Side-chain changes in a minibinder against a dioxygenase ferredoxin subunit

The site posed a mixed chemical problem: a binder had to cover an exposed tryptophan and a loop bearing proline and methionine while accommodating the glutamates scattered around them. The target was the ferredoxin subunit of the bifunctional 3-phenylpropionate/cinnamic acid dioxygenase from Actinomycetes, and the binder was a 92-residue miniprotein.

Target sequence, possibly one domain of the protein: MSYRVGPADQLPEGEGLLVEAKDSGAAEDIAVFHAEDGNFYALADECTHEVASLSEGWVEGCEIECPMHAASFDLRTGKALCLPATVDARTYKVDVVDGNLELDI

Starting binder: ESERERAKRLLRELAKEFLRKALRARRFSDEGEVAYYSLLFLRRRLYKNYGVDASFDLVRSIYEELVASGNVRRLFERDGMVIAEVYARFAR

In silico complex, binder last:
């Protein structure tokens, strides 16, 4: 299932965007990032079991730092990179199609 | 400018930057909303973004002052971390 998020050029490099489950029809909120390698990546937005939102964290290279626990994840794979994170983030496929970000949910 | 005053000023700039990121990520302005930032995250960003190596105790002291002045809603502890609950309206 493909969900059109919006124009890719409206998500600047180094920024995240929240895609709410109520809008996309996905089972959970998804964060879409424009990484510093120029590519787009998508992870489940909830950092752990807490209220933290990865879309609101700090993008550096192809990594995202959670603002709540200072945990980092690899944007390409979702892999937890340092403590306190020990559980990988779920990934979603996102592509640019006709100038728009499209999530595979 | 003292070490504390410099750290306080830069922590205010960081808070504005982080809140602007949160507002852009949500695609809405919501003055009633709060955002959550651990003091560890804020300390790391203070160092990485501005080269200021403030101690955790200094950062905590500054944030306790910001709570007392009404700029930060509260500090609380969760999962061994000290968390600042920051009003989104400080992005303005």
């Amino acid at each position: 299932m493909s969900y059109r998020v919006g124009p890719a050029d409206q998500l600047p490099e180094g920024e995240g965007l929240l895609v709410e489950a109520k809008d996309s029809g996905a089972a959970e909120d998804i964060a879409v990032f424009h990484a510093e390698d120029g590519n787009f990546y998508a992870l489940a937005d909830e950092c752990t079991h807490e209220v933290a939102s990865l879309s609101e964290g700090w993008v550096e290279g192809c990594e995202i730092e959670c603002p709540m626990h200072a945990a980092s994840f690899d944007l390409r794979t979702g892999k937890a990179l340092c403590l306190p994170a020990t559980v990988d983030a779920r990934t979603y496929k996102v592509d640019v199609v006709d100038g728009n970000l499209e999530l595979d949910i | 400018e003292s070490e504390r005053e410099r750290a306080k000023r830069l922590l205010r700039e960081l808070a504005k930057e982080f809140l602007r990121k949160a507002l852009r990520a949500r695609r809405f302005s919501d003055e009633g909303e709060v955002a959550y930032y651990s003091l560890l995250f804020l300390r790391r960003r203070l160092y990485k973004n501005y080269g200021v190596d403030a101690s955790f105790d200094l950062v905590r002291s500054i944030y306790e002052e910001l709570v007392a002045s009404g700029n930060v809603r509260r500090l609380f502890e969760r999962d061994g971390m000290v968390i600042a609950e920051v009003y989104a309206r400080f992005a303005r």

All structures and outcomes here were predicted by computation, and none was checked by experiment. In the starting model, the binder's first two helices surrounded target W58 and offered basic side chains to target E15, E56, E60 and E65, while its strands met the target loop from P67 to H69. Each mutant was compared with the parent sequence, the best design up to that point, and every change refers to the binder.

Mutant 1. Carrying R27D/D79N, the binder was predicted to be weaker than the parent sequence. Binder R27, in a loop, had rested against target L17, and binder D79 had sat close to the like charge of target E50. The mutant could not be placed reliably. Any relief from neutralizing D79 may have been outweighed by bringing a short, acidic side chain toward an acidic surface.

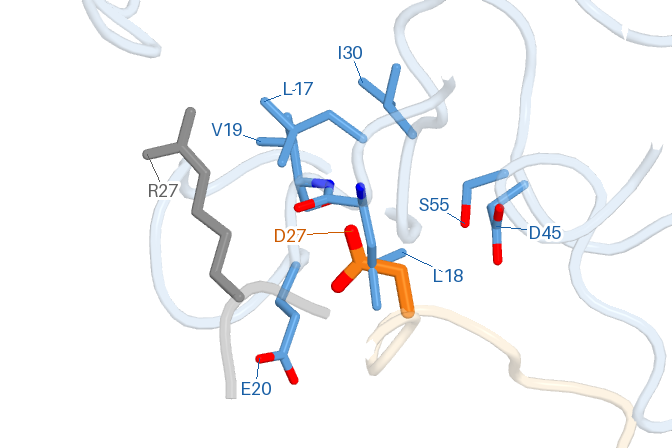
R27D overlaid on the parent's pose near target L17, L18 and E20, with the old side chain gray, the new one orange and target residues blue. Only one of the repeated predictions is pictured each time, with dashes for its possible hydrogen bonds; a bond that most other predictions lack is treated as absent in the text.

Mutant 2. F18L/F41L made predicted binding weaker. Binder F18 in helix 1 and F41 in helix 2 had both touched target W58, and F41 also reached target E65, C66 and P67. Leucine kept the hydrophobic character but lacked the broad aromatic face. With no dependable pose, the loss could not be assigned to either position.

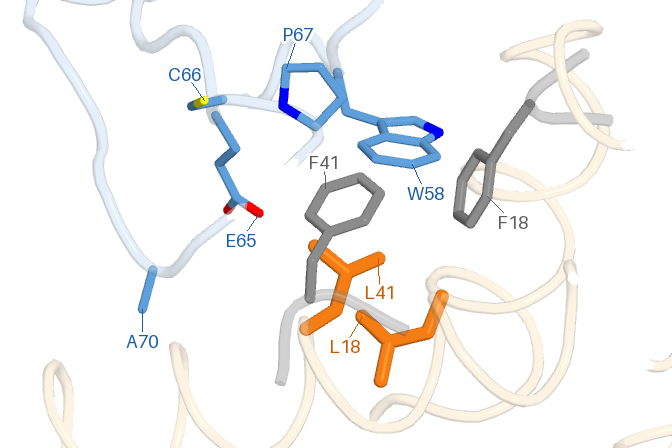
F18L and F41L beside target W58, E65, C66, P67 and A70.

Mutant 3. With A22L/M81L, modelled binding weakened. Binder A22 in helix 1 had lain against target E56, and M81 in strand 3 against target H69. The new arrangement was uncertain. Leucine may have crowded a space suited to alanine's methyl group, although this pair did not separate the two changes.

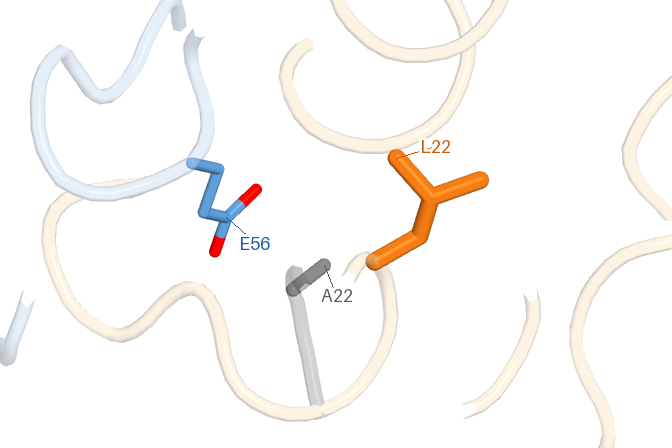
A22L superimposed on the parent's pose next to target E56.

Mutant 4. Given R26N/D79S, the binder was expected to bind the target less readily. Binder R26 in helix 1 had formed a salt bridge with target E56, which neutral asparagine could not reproduce. No clear binding mode emerged, but losing that bridge plausibly cost more than serine saved in repulsion from target E50.

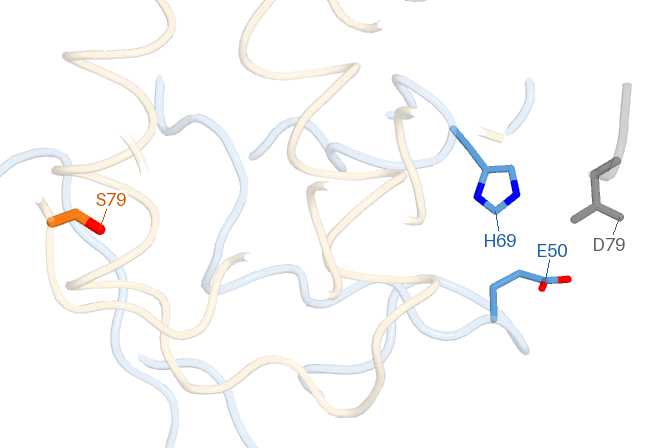
D79S placed on the parent's pose near target E50 and H69.

Mutant 5. Carrying E17K/R27V, the design was probably a weaker binder than the parent sequence, according to the model. Binder E17 in helix 1 had flanked target W58, and R27 had covered target L17. Extra positive charge might have suited this acidic target, but valine had much less reach than arginine. The pose was too uncertain to test either idea.

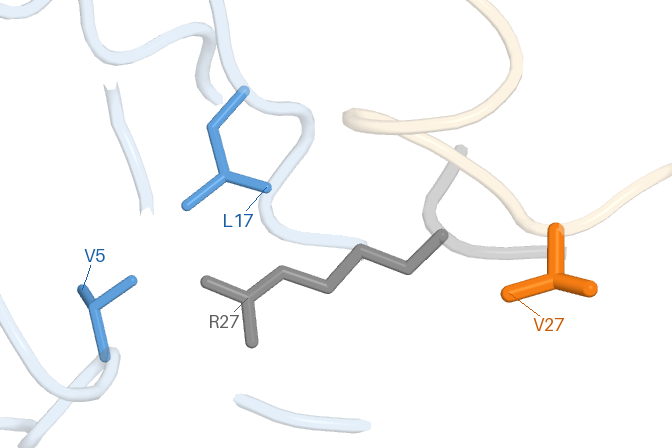
R27V with target V5 and L17.

Mutant 6. R27W/R45I made computed binding weaker. Besides replacing the arginine next to target L17, it removed binder R45 in helix 2, which had leaned on target W58 and paired with target E60 and E65. Isoleucine could offer nonpolar surface but no charge. That was a likely cost, though no trustworthy complex was obtained.

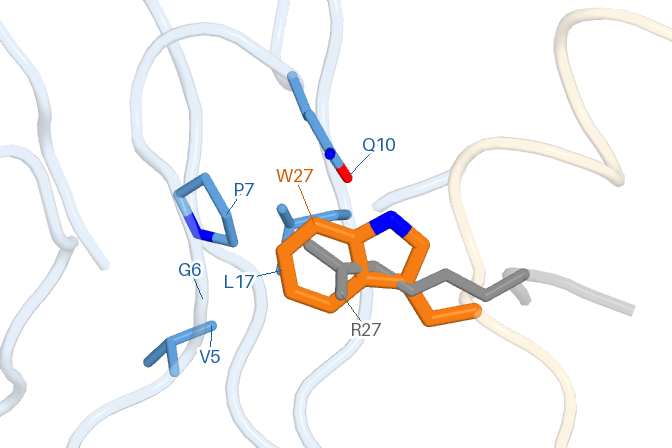
R27W near target V5, P7, Q10 and L17.

Mutant 7. With Y36L/R78L, binding was predicted to weaken. Binder Y36 in strand 1 had contacted target M68, whereas R78 in strand 2 had only grazed target V51. The mutant found no well-defined position, and these modest old contacts did not explain the decline.

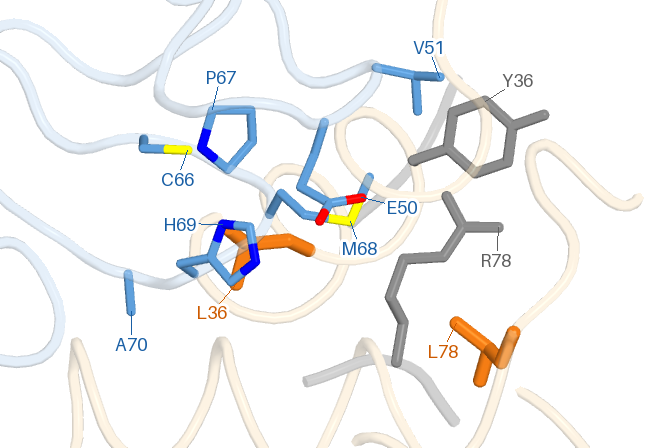
Y36L and R78L overlaid on the parent's pose near target E50, V51, M68 and H69.

Mutant 8. After R24E/R78M, the binder was computed to bind less readily. Binder R24 in helix 1 had been salt-bridged to target E15, while R78 was peripheral. The mutant's placement was unresolved, but turning an attractive pair into neighbouring carboxylates seemed the likelier cause. The starting design remained the parent sequence.

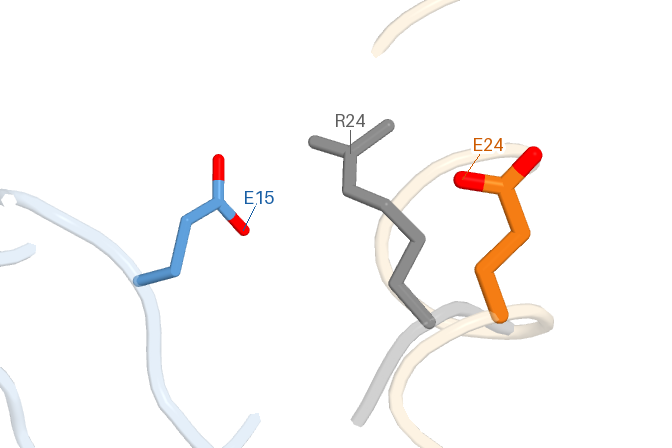
R24E set on the parent's pose beside target E15.

Mutant 9. Carrying Y36R/L40I, the binder was predicted to be stronger than the parent sequence, and it became the new parent. Both direct contacts loosened: binder R36 only brushed target P67 and M68, and I40 in helix 2 only brushed target H69 and A70, where leucine had sat against A70.

Elsewhere, binder R24, F41 and M81 gained packing with target E15, A70 and M68 respectively, while binder K21 lost its bridge to target E15. The benefit may therefore have come from a reseating of the interface.

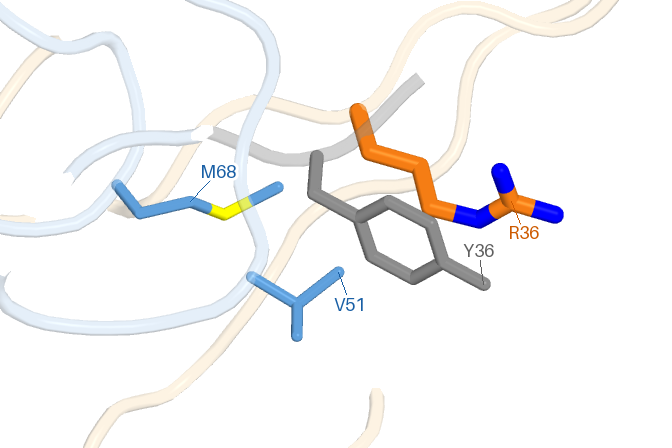
Y36R with target V51 and M68.

Mutant 10. E31W/K48N made predicted binding far weaker. Binder E31, in a loop, had no stable partner, and K48 in helix 2 had only skimmed target E60. The model could not settle on a complex. Losing a positive charge near target glutamates may have mattered, but the contacts did not account for so large a drop.

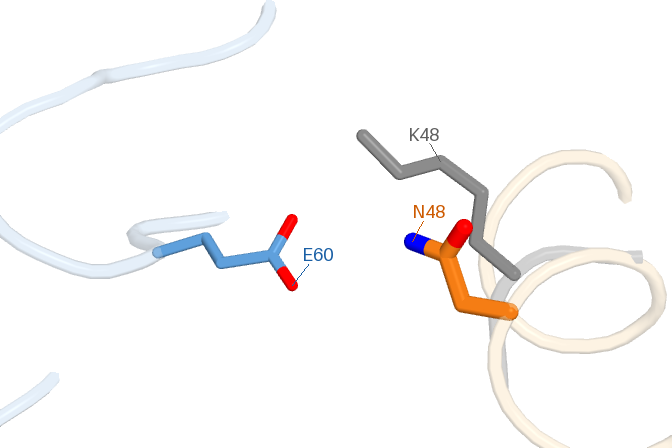
K48N superimposed on the parent's pose near target E60.

Mutant 11. With K8Y/F18V, modelled binding improved greatly, and both changes were carried forward. Binder position 8 in helix 1 made no lasting target contact as either lysine or tyrosine. Binder V18 still touched target W58, as phenylalanine had, and binder F41 lost its contact with target A70.

A compact side chain may have let the helices fit around the tryptophan more comfortably. The earlier F18L had come with a change at F41, so it was no clean test of that idea, and an indirect contribution from K8Y remained possible.

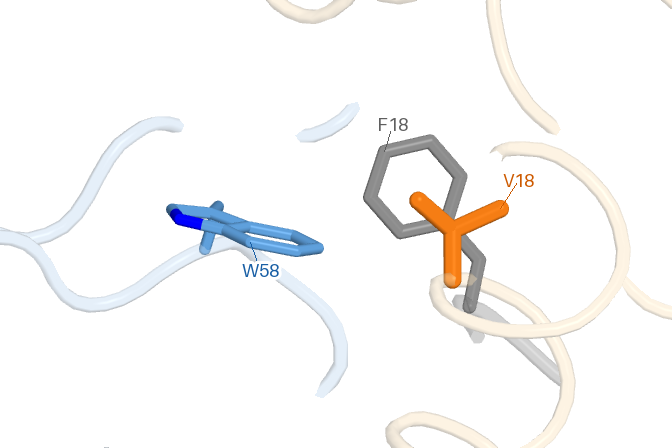
F18V against target W58.

Mutant 12. Given A22R/M81R, the binder was expected to bind far less readily. Binder A22 had abutted target E56, and M81 had spanned target M68 and H69. No reliable pose remained. Despite its complementary charge, arginine may have been too large at position 22, and at position 81 it put a charge where nonpolar packing had been.

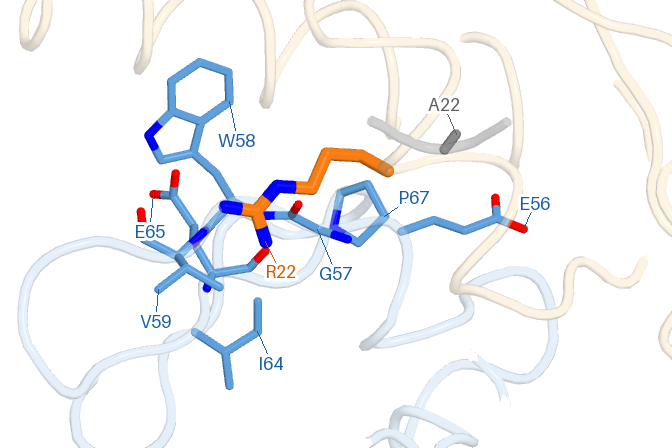
A22R placed on the parent's pose among target E56, G57, W58 and P67.

Mutant 13. Carrying F28I/M81L, the design was a stronger binder in the model and replaced the parent sequence. Binder L81 kept methionine's contacts with target M68 and H69, while loop residue I28 gave up phenylalanine's contact with target L17.

Binder R27 now lay against target L17, binder L14 reached target W58, and binder K21 recovered its bridge to target E15. In exchange, binder R24 and Y37 lost packing with target E15 and P67, and R27 lost a hydrogen bond to the backbone of target Q10. Neither change could be credited alone, but the tolerance of L81 here pointed toward A22L as the problem in mutant 3.

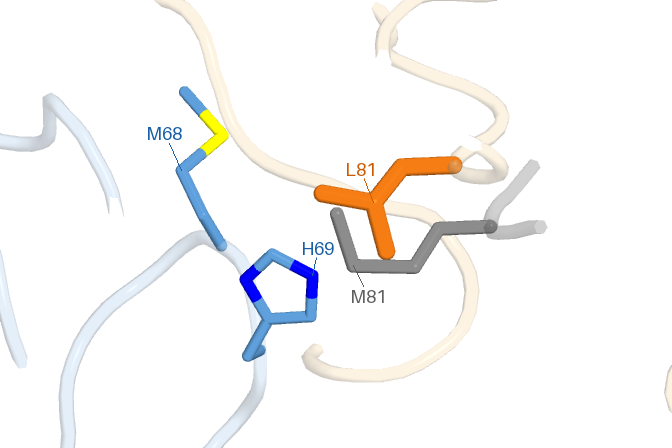
M81L beside target M68 and H69.

Mutant 14. E31K/E33D made computed binding weaker. Neither binder loop glutamate had engaged the target consistently. The new K31 reached target L18, while D33 stayed unengaged. However, binder R27 lost its hydrogen bond to the backbone of target L18, and binder K48 lost the salt bridge it had by then formed with target E65. The added contact apparently did not repay those polar losses.

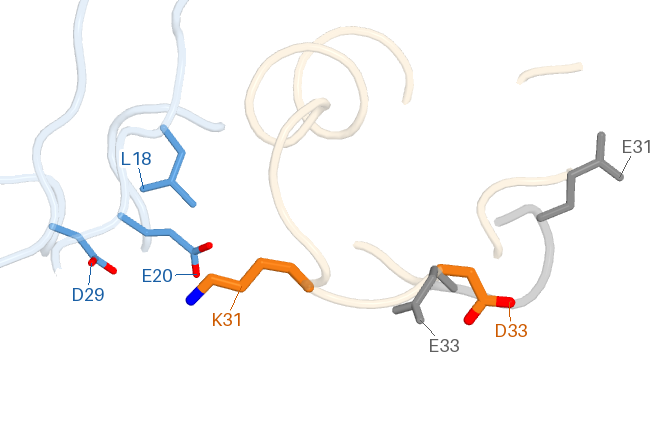
E31K and E33D near target L18, E20 and D29, with the parent binder overlaid on the mutant's pose.

Mutant 15. With F41I/K48I, predicted binding weakened sharply. Binder I41 retained target W58, E65 and P67, lost C66, and added M68, H69 and A70. Binder I48 lost the bridge to target E65 and found no replacement.

Helix 1 also loosened: binder L14 and E17 left target W58, and K21 lost its hydrogen bond to the backbone of target G14. Binder K21 and Y37 picked up target E56, and Y37 also met W58. This suggested a shifted pose in which the new contacts were poor substitutes for the old.

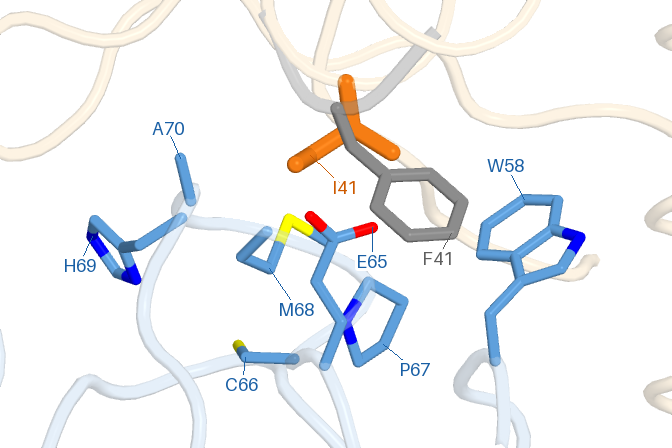
F41I among target W58, E65, P67, M68, H69 and A70.

Mutant 16. After A22N/R36W, the binder was predicted to bind far less readily. Binder N22 still touched target E56, and W36 settled against target M68, which arginine had only grazed. Binder Y37 and N49 gained contact with target P67 and W58, and binder K48 switched its bridge from target E65 to E60. Meanwhile binder L14 left target W58, and R27 lost its bond to the backbone of target L18. Added bulk at either changed position may have displaced the binder.

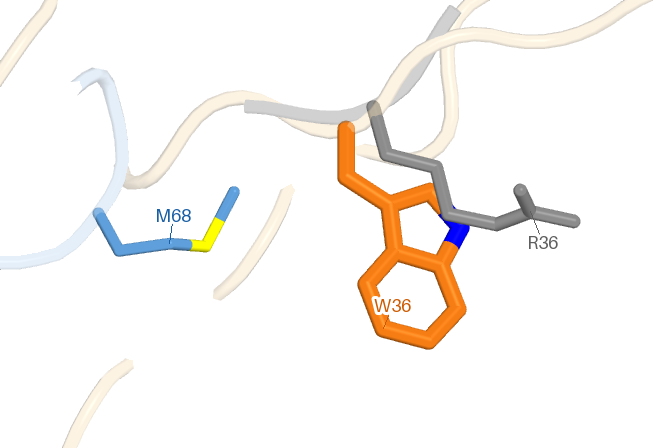
R36W next to target M68.

Mutant 17. Carrying F41L/D79N, the binder was computed to be far weaker than the parent sequence. Binder F41 had fitted among target W58, E65, C66 and P67, and D79 had touched target E50 despite their like charges. The resulting pose was indeterminate. Every replacement of F41 had fared worse, suggesting a need for the ring, but the same was true of D79, and neither was changed alone.

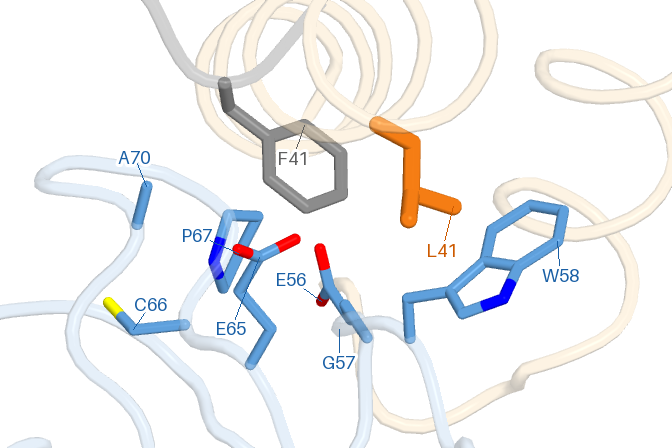
F41L overlaid on the parent's pose near target W58, E65, C66 and P67.

Mutant 18. E17Q/L81A made modelled binding far weaker. Binder E17 had bordered target W58, and L81 had covered target M68 and H69. No convincing complex was found. Glutamine preserved roughly the shape of glutamate, so stripping position 81 to a methyl group seemed the larger disturbance, though the lost charge could also have mattered.

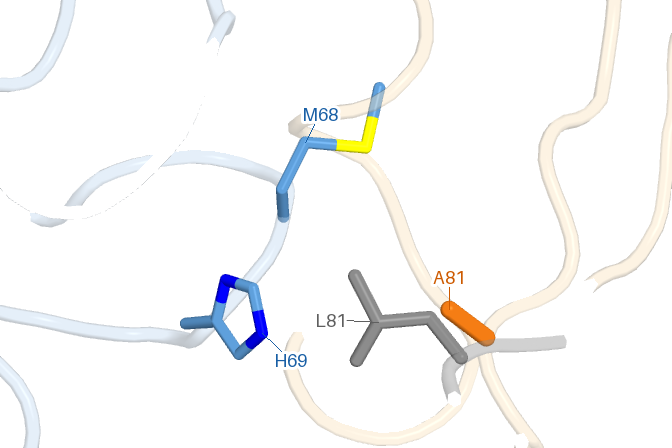
L81A set on the parent's pose beside target M68 and H69.

Mutant 19. With R26E/R27E, binding was predicted to weaken greatly. Binder R26 had both lain against and salt-bridged target E56, while R27 had covered target L17 and bonded to the backbone of L18. The mutant's geometry was uncertain, but glutamate could neither pair with target E56 nor donate a side-chain hydrogen bond, and repulsion probably added to the loss.

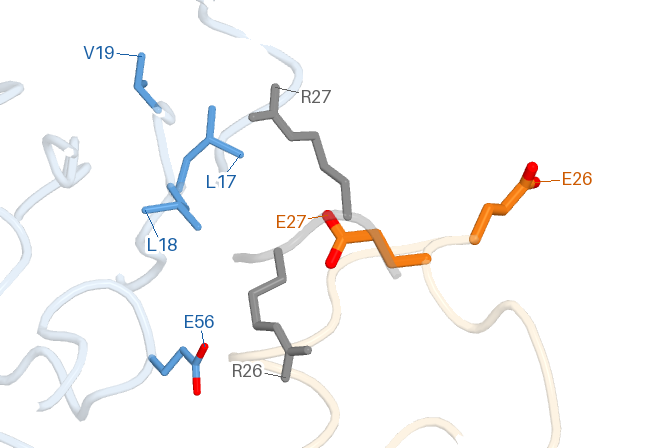
R26E and R27E superimposed on the parent's pose near target L17, L18, V19 and E56.

The best design overall was mutant 13, which carried K8Y/F18V/F28I/Y36R/L40I/M81L relative to the start. It was predicted to bind far better than the starting binder, and its interface was modelled with confidence.

Final binder: ESERERAYRLLRELAKEVLRKALRARRISDEGEVARYSLIFLRRRLYKNYGVDASFDLVRSIYEELVASGNVRRLFERDGLVIAEVYARFAR

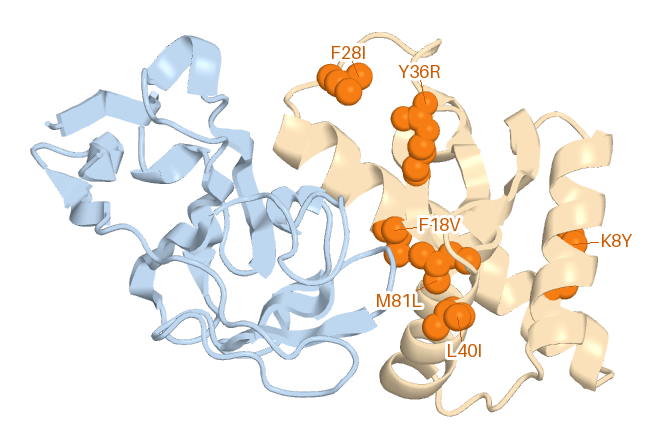
The whole final complex, with the target pale blue, the binder pale orange and side chains that differ from the start as orange spheres.

The predictions favored a binder that enclosed target W58 with L14, E17, a compact V18, K21, R45 and an aromatic F41. Around that core, they favored basic binder side chains matched to target glutamates: K21 and R24 for E15, R26 for E56, R44 and K48 for E65, and R45 for E60 and E65. Binder A25 and S38 made backbone hydrogen bonds to target L18 and P67, and binder R27 held the target strand at L17 and L18. The target's M68 and H69 suited a medium-sized hydrophobe at binder position 81, with I83 alongside.

Because changes came in pairs, these preferences remained inferences. The predictions disfavored enlarging binder A22, replacing F41 with an aliphatic residue, making position 81 tiny or charged, and removing or reversing the charges of R24, R26, R27, R45 or K48. No mutant that neutralized binder D79 came out ahead, and new contacts at the rim did not compensate when established ones were lost. Overall, they favored a close, uncrowded hydrophobic fit bordered by positive charge.